Substitutions in a Minibinder Against a DUF1877 Domain-Containing Protein from *Mycobacterium talmoniae*

The target is a DUF1877 domain-containing protein from *Mycobacterium talmoniae*, and the binder is a 63-residue minibinder. The structures and outcomes below are all computed; nothing has been measured in the laboratory.

Target sequence: MGVKYEYFLAETDESAAQMLETGPTDGVLGPDPVTELVSLEAILKGLDPSSDEAMLLMSRPGHGRTLANDGTDSVMILGVLDEAVSLIATAEPDRITSAMQPWAETEELAGRVTAAELAEVTEILRALFERALVANGGVYVRLSL

Starting binder sequence: MKRSRYLEERSPFDFPLLLQLMPVLERMQDNPFENENYKEEAEEMLEAYKEFKEKKRQFYKKQ

Co-folded model of the target and the binder:
């Protein structure tokens, strides 16, 4: 019983925010979009995920943007940067495969997940992200206890 | 469908840790081209994130 991150599609930030109370019906569980997914972005950009440059990706405008919360900090809707969605959805499969072990070894994930498990999660997430690009929509995350 | 323990068994402590970090990130995100304190704020953000990682690591190490 802990934090969950449900990834889902919506047409706009406003329509995504409306999922606060009910949650998406077809959400996909995934990594923390603020501190864990960003390590994959760094690796795909050719950065050392432990470097200051990689950590400063979190300072990009809109990274982790909060679209809704329930006032008690137990449920939130966050947006995922379109840049992140595009990068992960369109990266060559070989680059994704090569990224899984280094991602599993990051401090943020170390000891909690294997590269094989990350690959399975990433395959599902990439399909979702690709659908967002096709639909010209966005990717969002419902964070809940 | 079977799901990874990583996805299902996260600590609830992750949530308040993230909430402590997010305001520091948001300060860096505001008006970066006009922020004369950018270097100082970048150093503060990097230190806050290192602290976030250390607290998270210590929590899961006890598991």
């Amino acid at each position: 019983m802990g934090v969950k991150y449900e990834y889902f599609l919506a047409e706009t930030d406003e329509s995504a925010a409306q999922m606060l109370e009910t949650g998406p019906t077809d959400g996909v569980l995934g990594p923390d979009p603020v501190t864990e997914l960003v390590s994959l972005e760094a690796i795909l950009k050719g950065l050392d995920p432990s470097s200051d440059e990689a950590m400063l990706l979190m300072s990009r405008p809109g990274h982790g943007r909060t679209l809704a919360n329930d006032g008690t900090d137990s449920v939130m809707i966050l947006g995922v940067l379109d840049e992140a969605v595009s990068l992960i959805a369109t990266a060559e499969p070989d680059r994704i495969t090569s990224a899984m072990q280094p991602w599993a070894e990051t401090e943020e994930l170390a000891g909690r997940v294997t590269a094989a498990e990350l690959a399975e999660v990433t395959e599902i997430l990439r399909a979702l992200f690709e659908r967002a690009l096709v639909a010209n929509g966005g990717v969002y995350v419902r964070l809940s206890l | 469908m079977k799901r990874s323990r990583y996805l299902e068994e996260r600590s609830p402590f992750d949530f308040p840790l993230l909430l402590q970090l997010m305001p520091v990130l948001e300060r860096m995100q505001d008006n970066p081209f006009e922020n004369e304190n950018y270097k100082e704020e970048a150093e503060e953000m990097l230190e806050a994130y290192k602290e976030f990682k250390e607290k998270k690591r210590q929590f899961y190490k006890k598991q």

Round 1 takes the starting design as its template and makes S4A + E8L. After this pair, the binder is predicted to show a large loss in affinity relative to the template, which stays as it was. Both positions lie in the N-terminal loop. In the template, Ser4 makes only slight contact with target Val113 and Glu117, and Glu8 only slight contact with target Lys4 and Leu29. With the pair in place, the model no longer settles either residue reliably against the target, so the contacts cannot explain the loss. Leucine does give up a negative charge near a lysine, which may contribute.

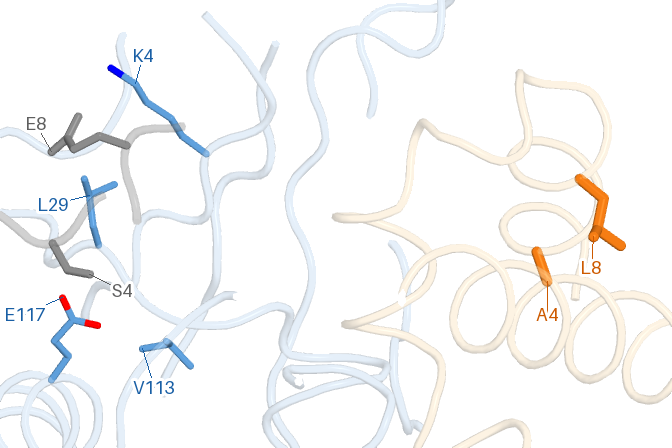
Close-up of S4A + E8L laid onto the earlier pose, with the old side chains in gray, the new ones in orange and target residues Lys4, Leu29, Val113 and Glu117 in blue. In every panel, a dashed line is a polar contact in that particular model; a bond that most other predictions lack is treated as absent in the text.

Round 2 tries E8Q + L18Y on the same template. The pair is a predicted regression, and it is not kept. Leu18, on the first helix, packs against target Val34. Tyr18 reaches further, touching target Asp32, Val34 and Leu143, while Gln8 holds no lasting contact. Nearby, binder Met22 gains packing on target Val34 and Gly64, but Leu19 loses target Met76. The larger ring may disturb its neighbors more than its own added contacts repay.

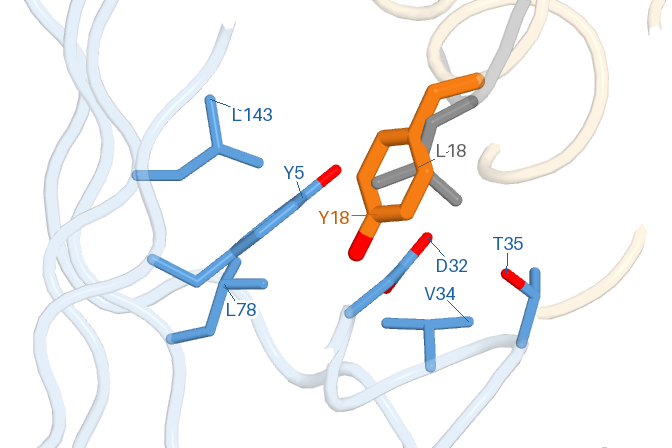
Close-up of L18Y, with target residues Asp32, Val34 and Leu143 among those drawn.

Round 3 tests E8Q + L18V. The binding call for this pair is a large predicted loss, and the template is unchanged. Valine is also nonpolar but shorter than leucine, so it may fill the space beside target Val34 less well. That remains tentative, because the model gives no dependable placement for either new residue and the two changes are not separated.

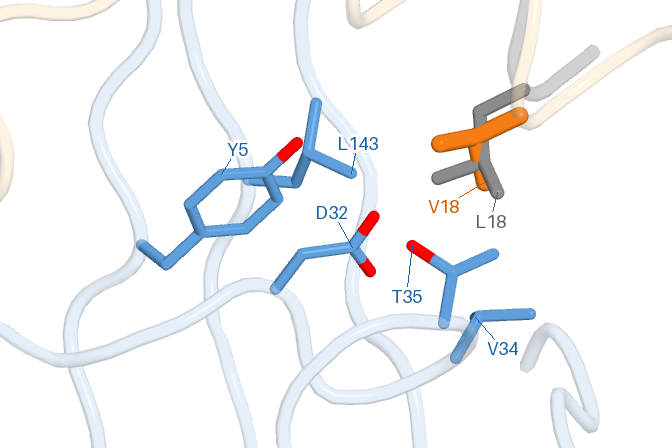
Close-up of L18V, with target residues Asp32, Val34 and Leu143 among those drawn.

Round 4 pairs L18F with E26D, also on the first helix. After these substitutions, the binder is predicted to show a loss in affinity relative to the template, which is retained. Phe18 touches target Asp32, Val34 and Leu143, as tyrosine did. Asp26 stays at the margin, near target Gly64 and Thr66. Elsewhere, binder Phe15 and Leu19 both lose packing on target Met76, and Tyr6 loses packing on target Glu36. Again, a bulky ring at position 18 may cost more around it than it gains.

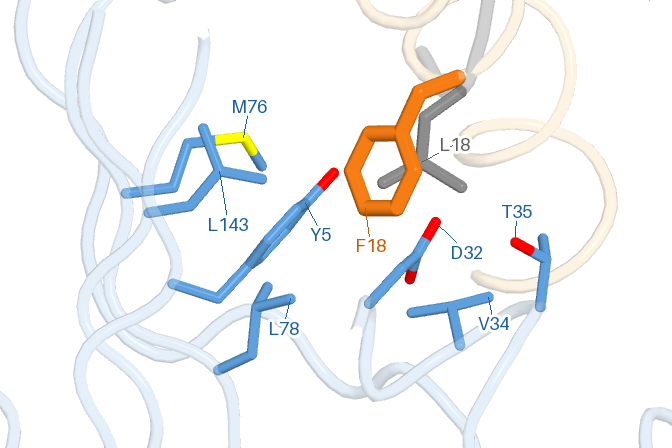
Close-up of L18F, with target residues Asp32, Val34, Met76 and Leu143 among those drawn.

Round 5 brings D14E + L46I. The pair is a predicted improvement on the template, so both substitutions are carried forward. Asp14, on the first helix, only grazes target Val3 and Tyr5. Glu14 forms a salt bridge with target Arg112, although it also sits near the like charge of target Glu36. On the second helix, Ile46 keeps the contacts of Leu46 with target Asp52, Met55 and Leu56. The longer acidic side chain probably helps by reaching the arginine, but the pair does not prove which change matters.

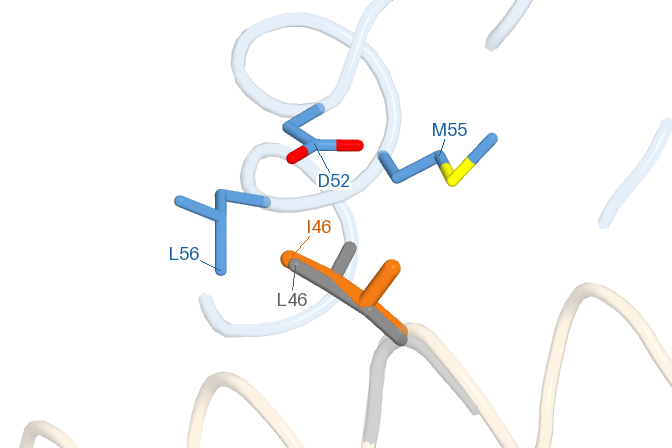
Close-up of L46I, with target residues Asp52, Met55 and Leu56 drawn.

Round 6 applies M1K + M22H to the new template. The binding call is a predicted loss, and neither change is kept. Residue 1 has no steady contact before or after. Met22, on the first helix, lies lightly against target Gly64, Thr66, Met76 and Leu78, whereas His22 hydrogen-bonds to and packs on Thr66. Binder Gln29 meanwhile gives up hydrogen bonds to the backbone of target Met58 and Arg60, gaining one to Gly62. A polar ring may suit this partly greasy spot less well than methionine.

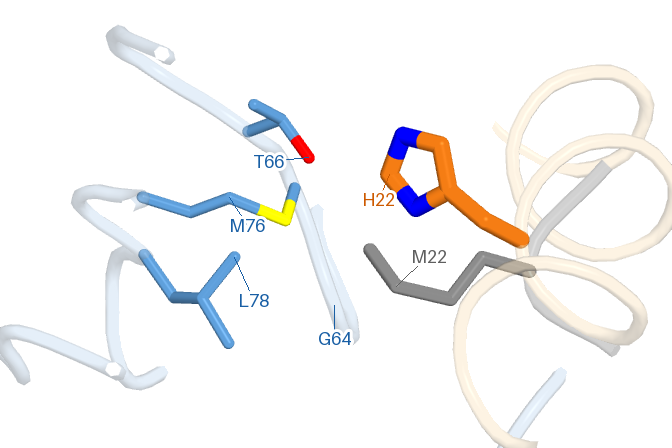
Close-up of M22H, with target residues Gly64, Thr66, Met76 and Leu78 drawn.

Round 7 introduces E8A + M45A. After this pair, the binder is predicted to show a loss in affinity relative to the template, which stands. Met45, on the second helix, packs on target Met55 and Leu56; Ala45 has no steady contact with the target. Position 8 stays at the edge, near target Lys4 and Leu29. The small alanine is probably too short to cover the nonpolar surface that methionine reaches, though the loss of charge at position 8 could also play a part.

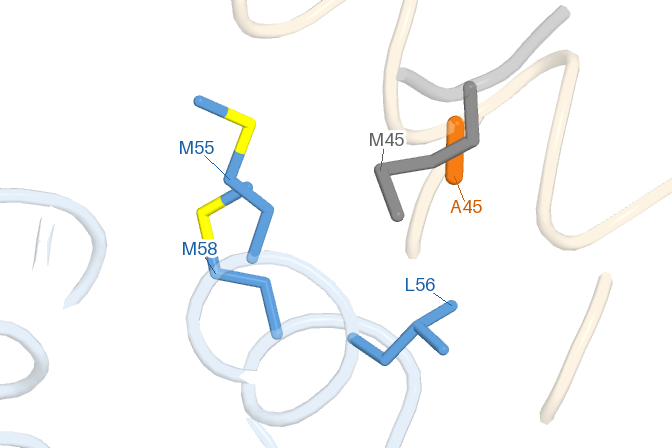
Close-up of M45A, with target residues Met55, Leu56 and Met58 drawn.

Round 8 combines E14D, which reverses an earlier substitution, with L25F. The result is a predicted regression, and the template keeps Glu14 and Leu25. Asp14 loses the salt bridge with target Arg112 and returns to grazing Val3 and Tyr5. Phe25, on the first helix, adds target Val34 and His63 to the Met58 contact that leucine already makes. Gln29 again loses its bonds to the backbone of target Met58 and Arg60. The shorter acid is one plausible cause and the bulkier ring another; the pair cannot separate them.

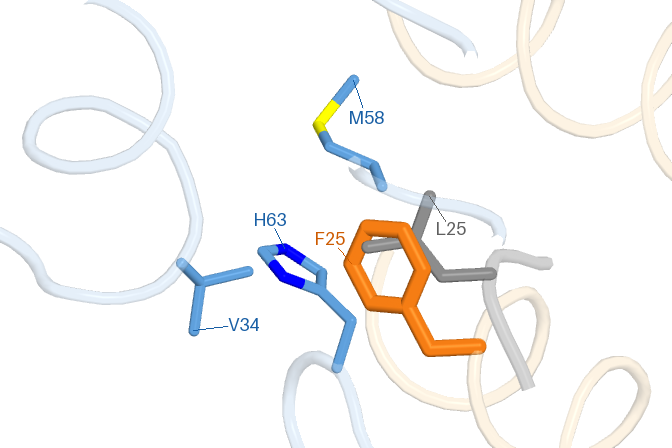
Close-up of L25F, with target residues Val34, Met58 and His63 drawn.

Round 9 makes R10M + Y49Q. The binding call is a large predicted loss, and the template is kept. In the loop, Met10 retains the backbone pairing with target Val3 and the packing on Val3 and Tyr5, but has no charge to bridge target Glu36. On the second helix, Tyr49 packs on target Thr35, Met55, Met58 and Glu108, and hydrogen-bonds to Glu108 and the backbone of Thr35. Gln49 keeps only the two methionines, with a new bond to the backbone of Met55. Losing a salt bridge and an aromatic ring together is a likely reason, with the shares unknown.

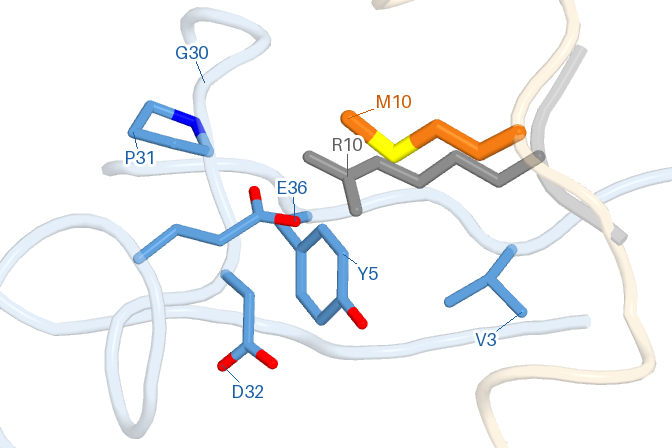
Close-up of R10M, with target residues Val3, Tyr5 and Glu36 among those drawn.

Round 10 tries F15A + L21Y, both on the first helix. After the pair, the binder is predicted to show a loss in affinity relative to the template, which does not change. Phe15 packs on target Asp73, Ser74, Met76, Leu143 and Leu145; Ala15 keeps only Leu145. Tyr21 gains packing on target Thr35 and Met58, where Leu21 had little contact. The simplest inference is that alanine leaves too much surface uncovered at position 15, and that the new tyrosine does not make up for it.

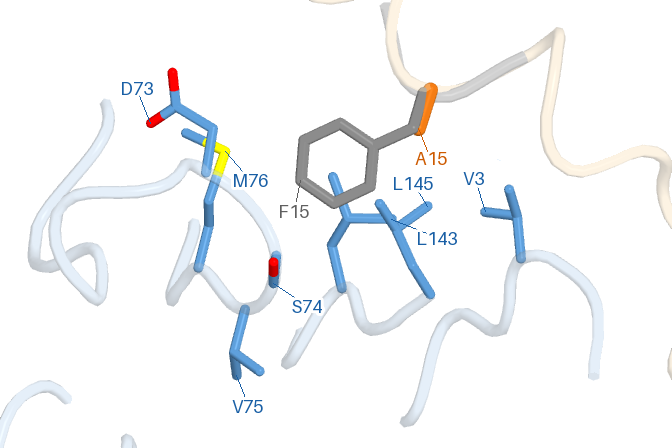
Close-up of F15A, with target residues Asp73, Met76, Leu143 and Leu145 among those drawn.

Round 11 offers L25I + Y49F. The pair is a predicted improvement on the template, and both substitutions are carried forward. Ile25 packs on target Met58 just as leucine did. Phe49 gives up the hydrogen bonds to target Glu108 and the backbone of Thr35, yet still packs on Thr35, Met55 and Met58. A fully nonpolar ring may suit the two methionines better than one carrying a hydroxyl, though isoleucine may share the credit.

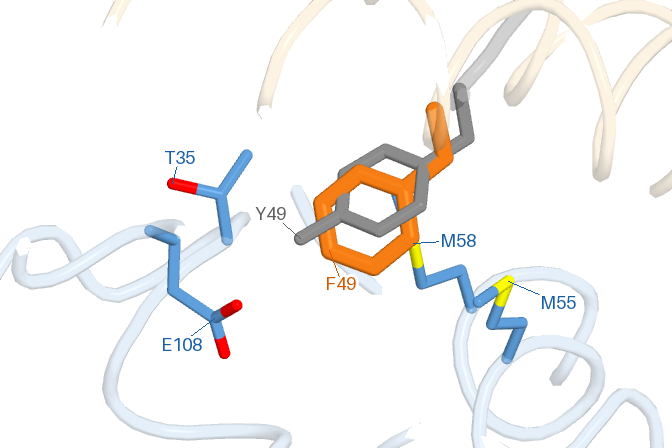
Close-up of Y49F, with target residues Thr35, Met55, Met58 and Glu108 drawn.

Round 12 tests M22I + D30N on the updated template. The binding call is no predicted change, so the pair is not adopted. Ile22 keeps the same light contacts with target Gly64, Thr66, Met76 and Leu78, and residue 30 has no steady contact in either form. Swapping one nonpolar side chain for another of similar size plausibly makes little difference here.

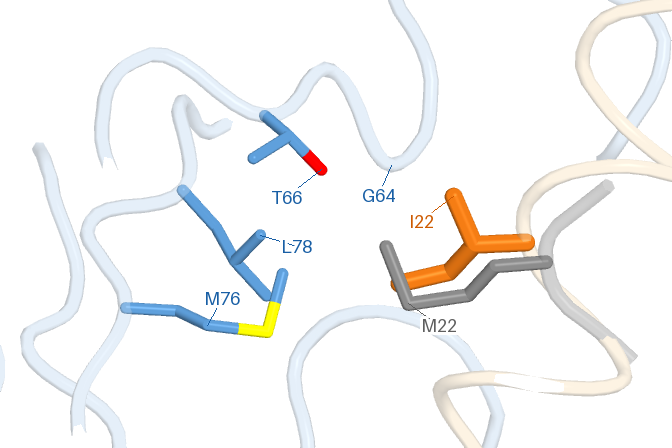
Close-up of M22I, with target residues Gly64, Thr66, Met76 and Leu78 drawn.

Round 13 changes two loop residues, Y6F + E8D. After them, the binder is predicted to show parity in affinity with the template, which is retained. Tyr6 packs on target Pro31, Glu36, Leu109, Arg112 and Val113, and hydrogen-bonds to Glu36. Phe6 loses that bond and the Arg112 contact but picks up Leu118. Asp8 keeps the negative charge near target Lys4 and Leu29. The aromatic ring probably does most of the work at position 6, since little changes without the hydroxyl.

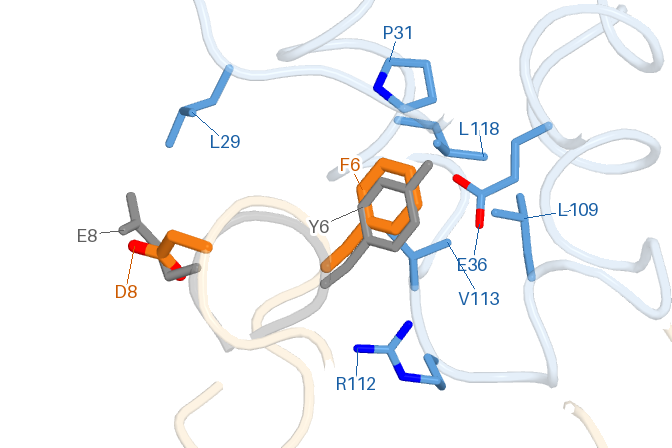
Close-up of Y6F + E8D, with target residues Leu29, Glu36, Arg112 and Leu118 among those drawn.

Round 14 makes F15H + E54R. The pair is a predicted improvement on the template, and both substitutions are carried forward. His15 touches fewer target residues than Phe15, but still packs on Leu143 and Leu145 and adds a hydrogen bond to the backbone of Asp73. On the second helix, Glu54 sits near the like charge of target Glu107; Arg54 brings an opposite charge to the same place, though its contact is slight. Relief of that repulsion is a reasonable inference, but the two changes are not separated.

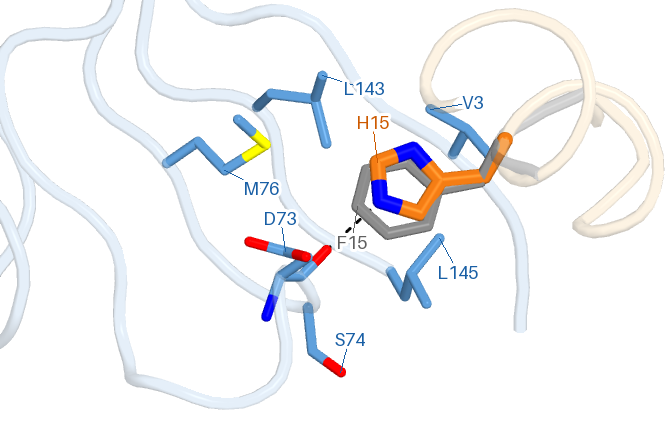
Close-up of F15H, with target residues Asp73, Ser74, Leu143 and Leu145 among those drawn.

Round 15 tries L19K + E47A. The binding call is no predicted change, and the template stays. Leu19, on the first helix, packs on target Asp73 and Met76. Lys19 gives up Met76 and forms a salt bridge with Asp73, while residue 47 has no steady contact in either form. The gained charge pairing may roughly offset the lost nonpolar contact.

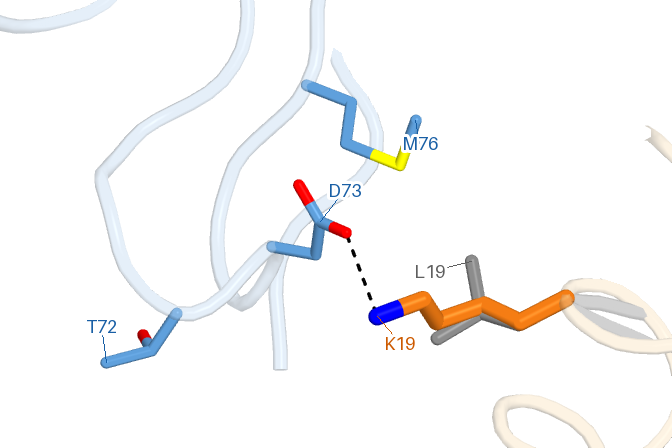
Close-up of L19K from the pair with E47A, with target residues Thr72, Asp73 and Met76 drawn.

Round 16 combines L19W + R57I. After this pair, the binder is predicted to show a large loss in affinity relative to the template, which is kept. Arg57, on the second helix, packs on target Glu107, and isoleucine removes its positive charge from beside that acid. Tryptophan is much bulkier than the leucine it replaces. Either could hurt, but the model finds no reliable placement for the new residues, so the contacts do not settle the matter.

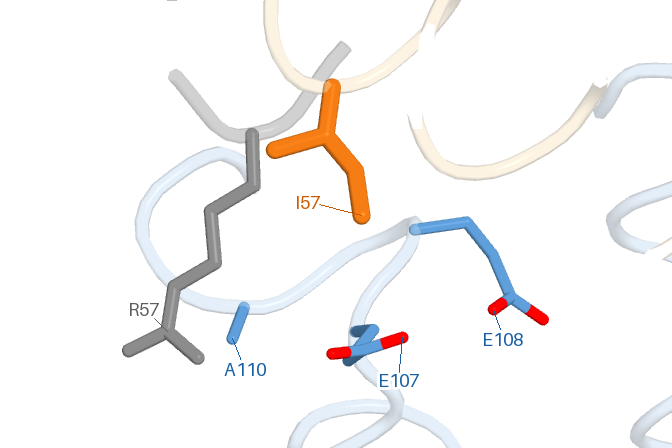
Close-up of R57I, with target residues Glu107, Glu108 and Ala110 drawn.

Round 17 returns to L19K, now with S11A. The pair is predicted to bind on a par with the template and is not adopted. Lys19 again exchanges target Met76 for a salt bridge with Asp73. Residue 11, in the loop, only brushes target Val3 as serine or alanine. The same trade at position 19, with a different partner, again comes out even.

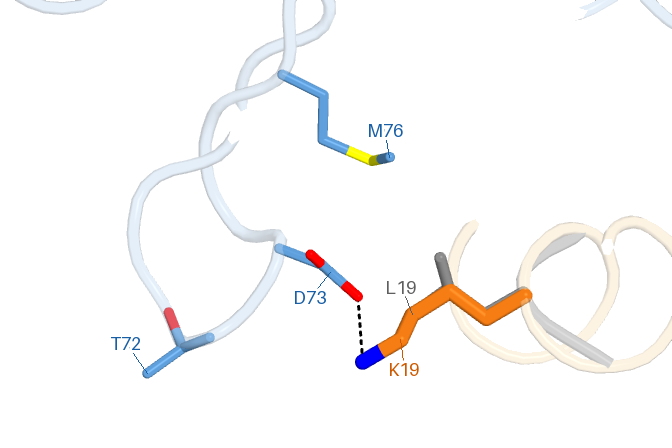
Close-up of L19K from the pair with S11A, with target residues Thr72, Asp73 and Met76 drawn.

The best design is therefore the template from round 14, which carries D14E, F15H, L25I, L46I, Y49F and E54R. It is predicted to bind far better than the starting design.

Final binder sequence: MKRSRYLEERSPFEHPLLLQLMPVIERMQDNPFENENYKEEAEEMIEAFKEFKRKKRQFYKKQ

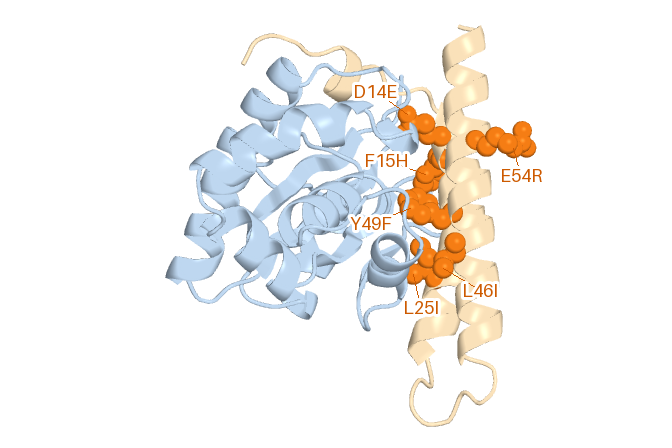
The whole final complex, with the target in pale blue, the binder in pale orange and the side chains that differ from the start as orange spheres.

The predictions favor a binder that matches nonpolar surface with nonpolar side chains and places charges opposite their partners. On the second helix, positions 45, 46 and 49 cover target Met55, Leu56 and Met58. They favor methionine at 45, isoleucine or leucine at 46, and an aromatic ring at 49, with phenylalanine in the best design; alanine at 45 and glutamine at 49 both appear in losing pairs. On the first helix, position 18 favors leucine against target Val34, since valine, phenylalanine and tyrosine all come with losses. Position 25 suits isoleucine against Met58, position 22 accepts methionine or isoleucine, and position 19 tolerates leucine or lysine but perhaps not tryptophan. Position 15 favors histidine, and alanine there looks too small.

Charge matters around target Glu36, Glu107 and Arg112. The predictions favor arginine at 10 and 57, glutamate at 14, and an aromatic residue at 6. At position 8, every pair that removes the negative charge loses, while aspartate holds even. What to avoid is a like charge facing the target's acids, a side chain too short to reach its partner, and bulk that disturbs its neighbors. Because every round changes two residues at once, these remain leads to test one at a time.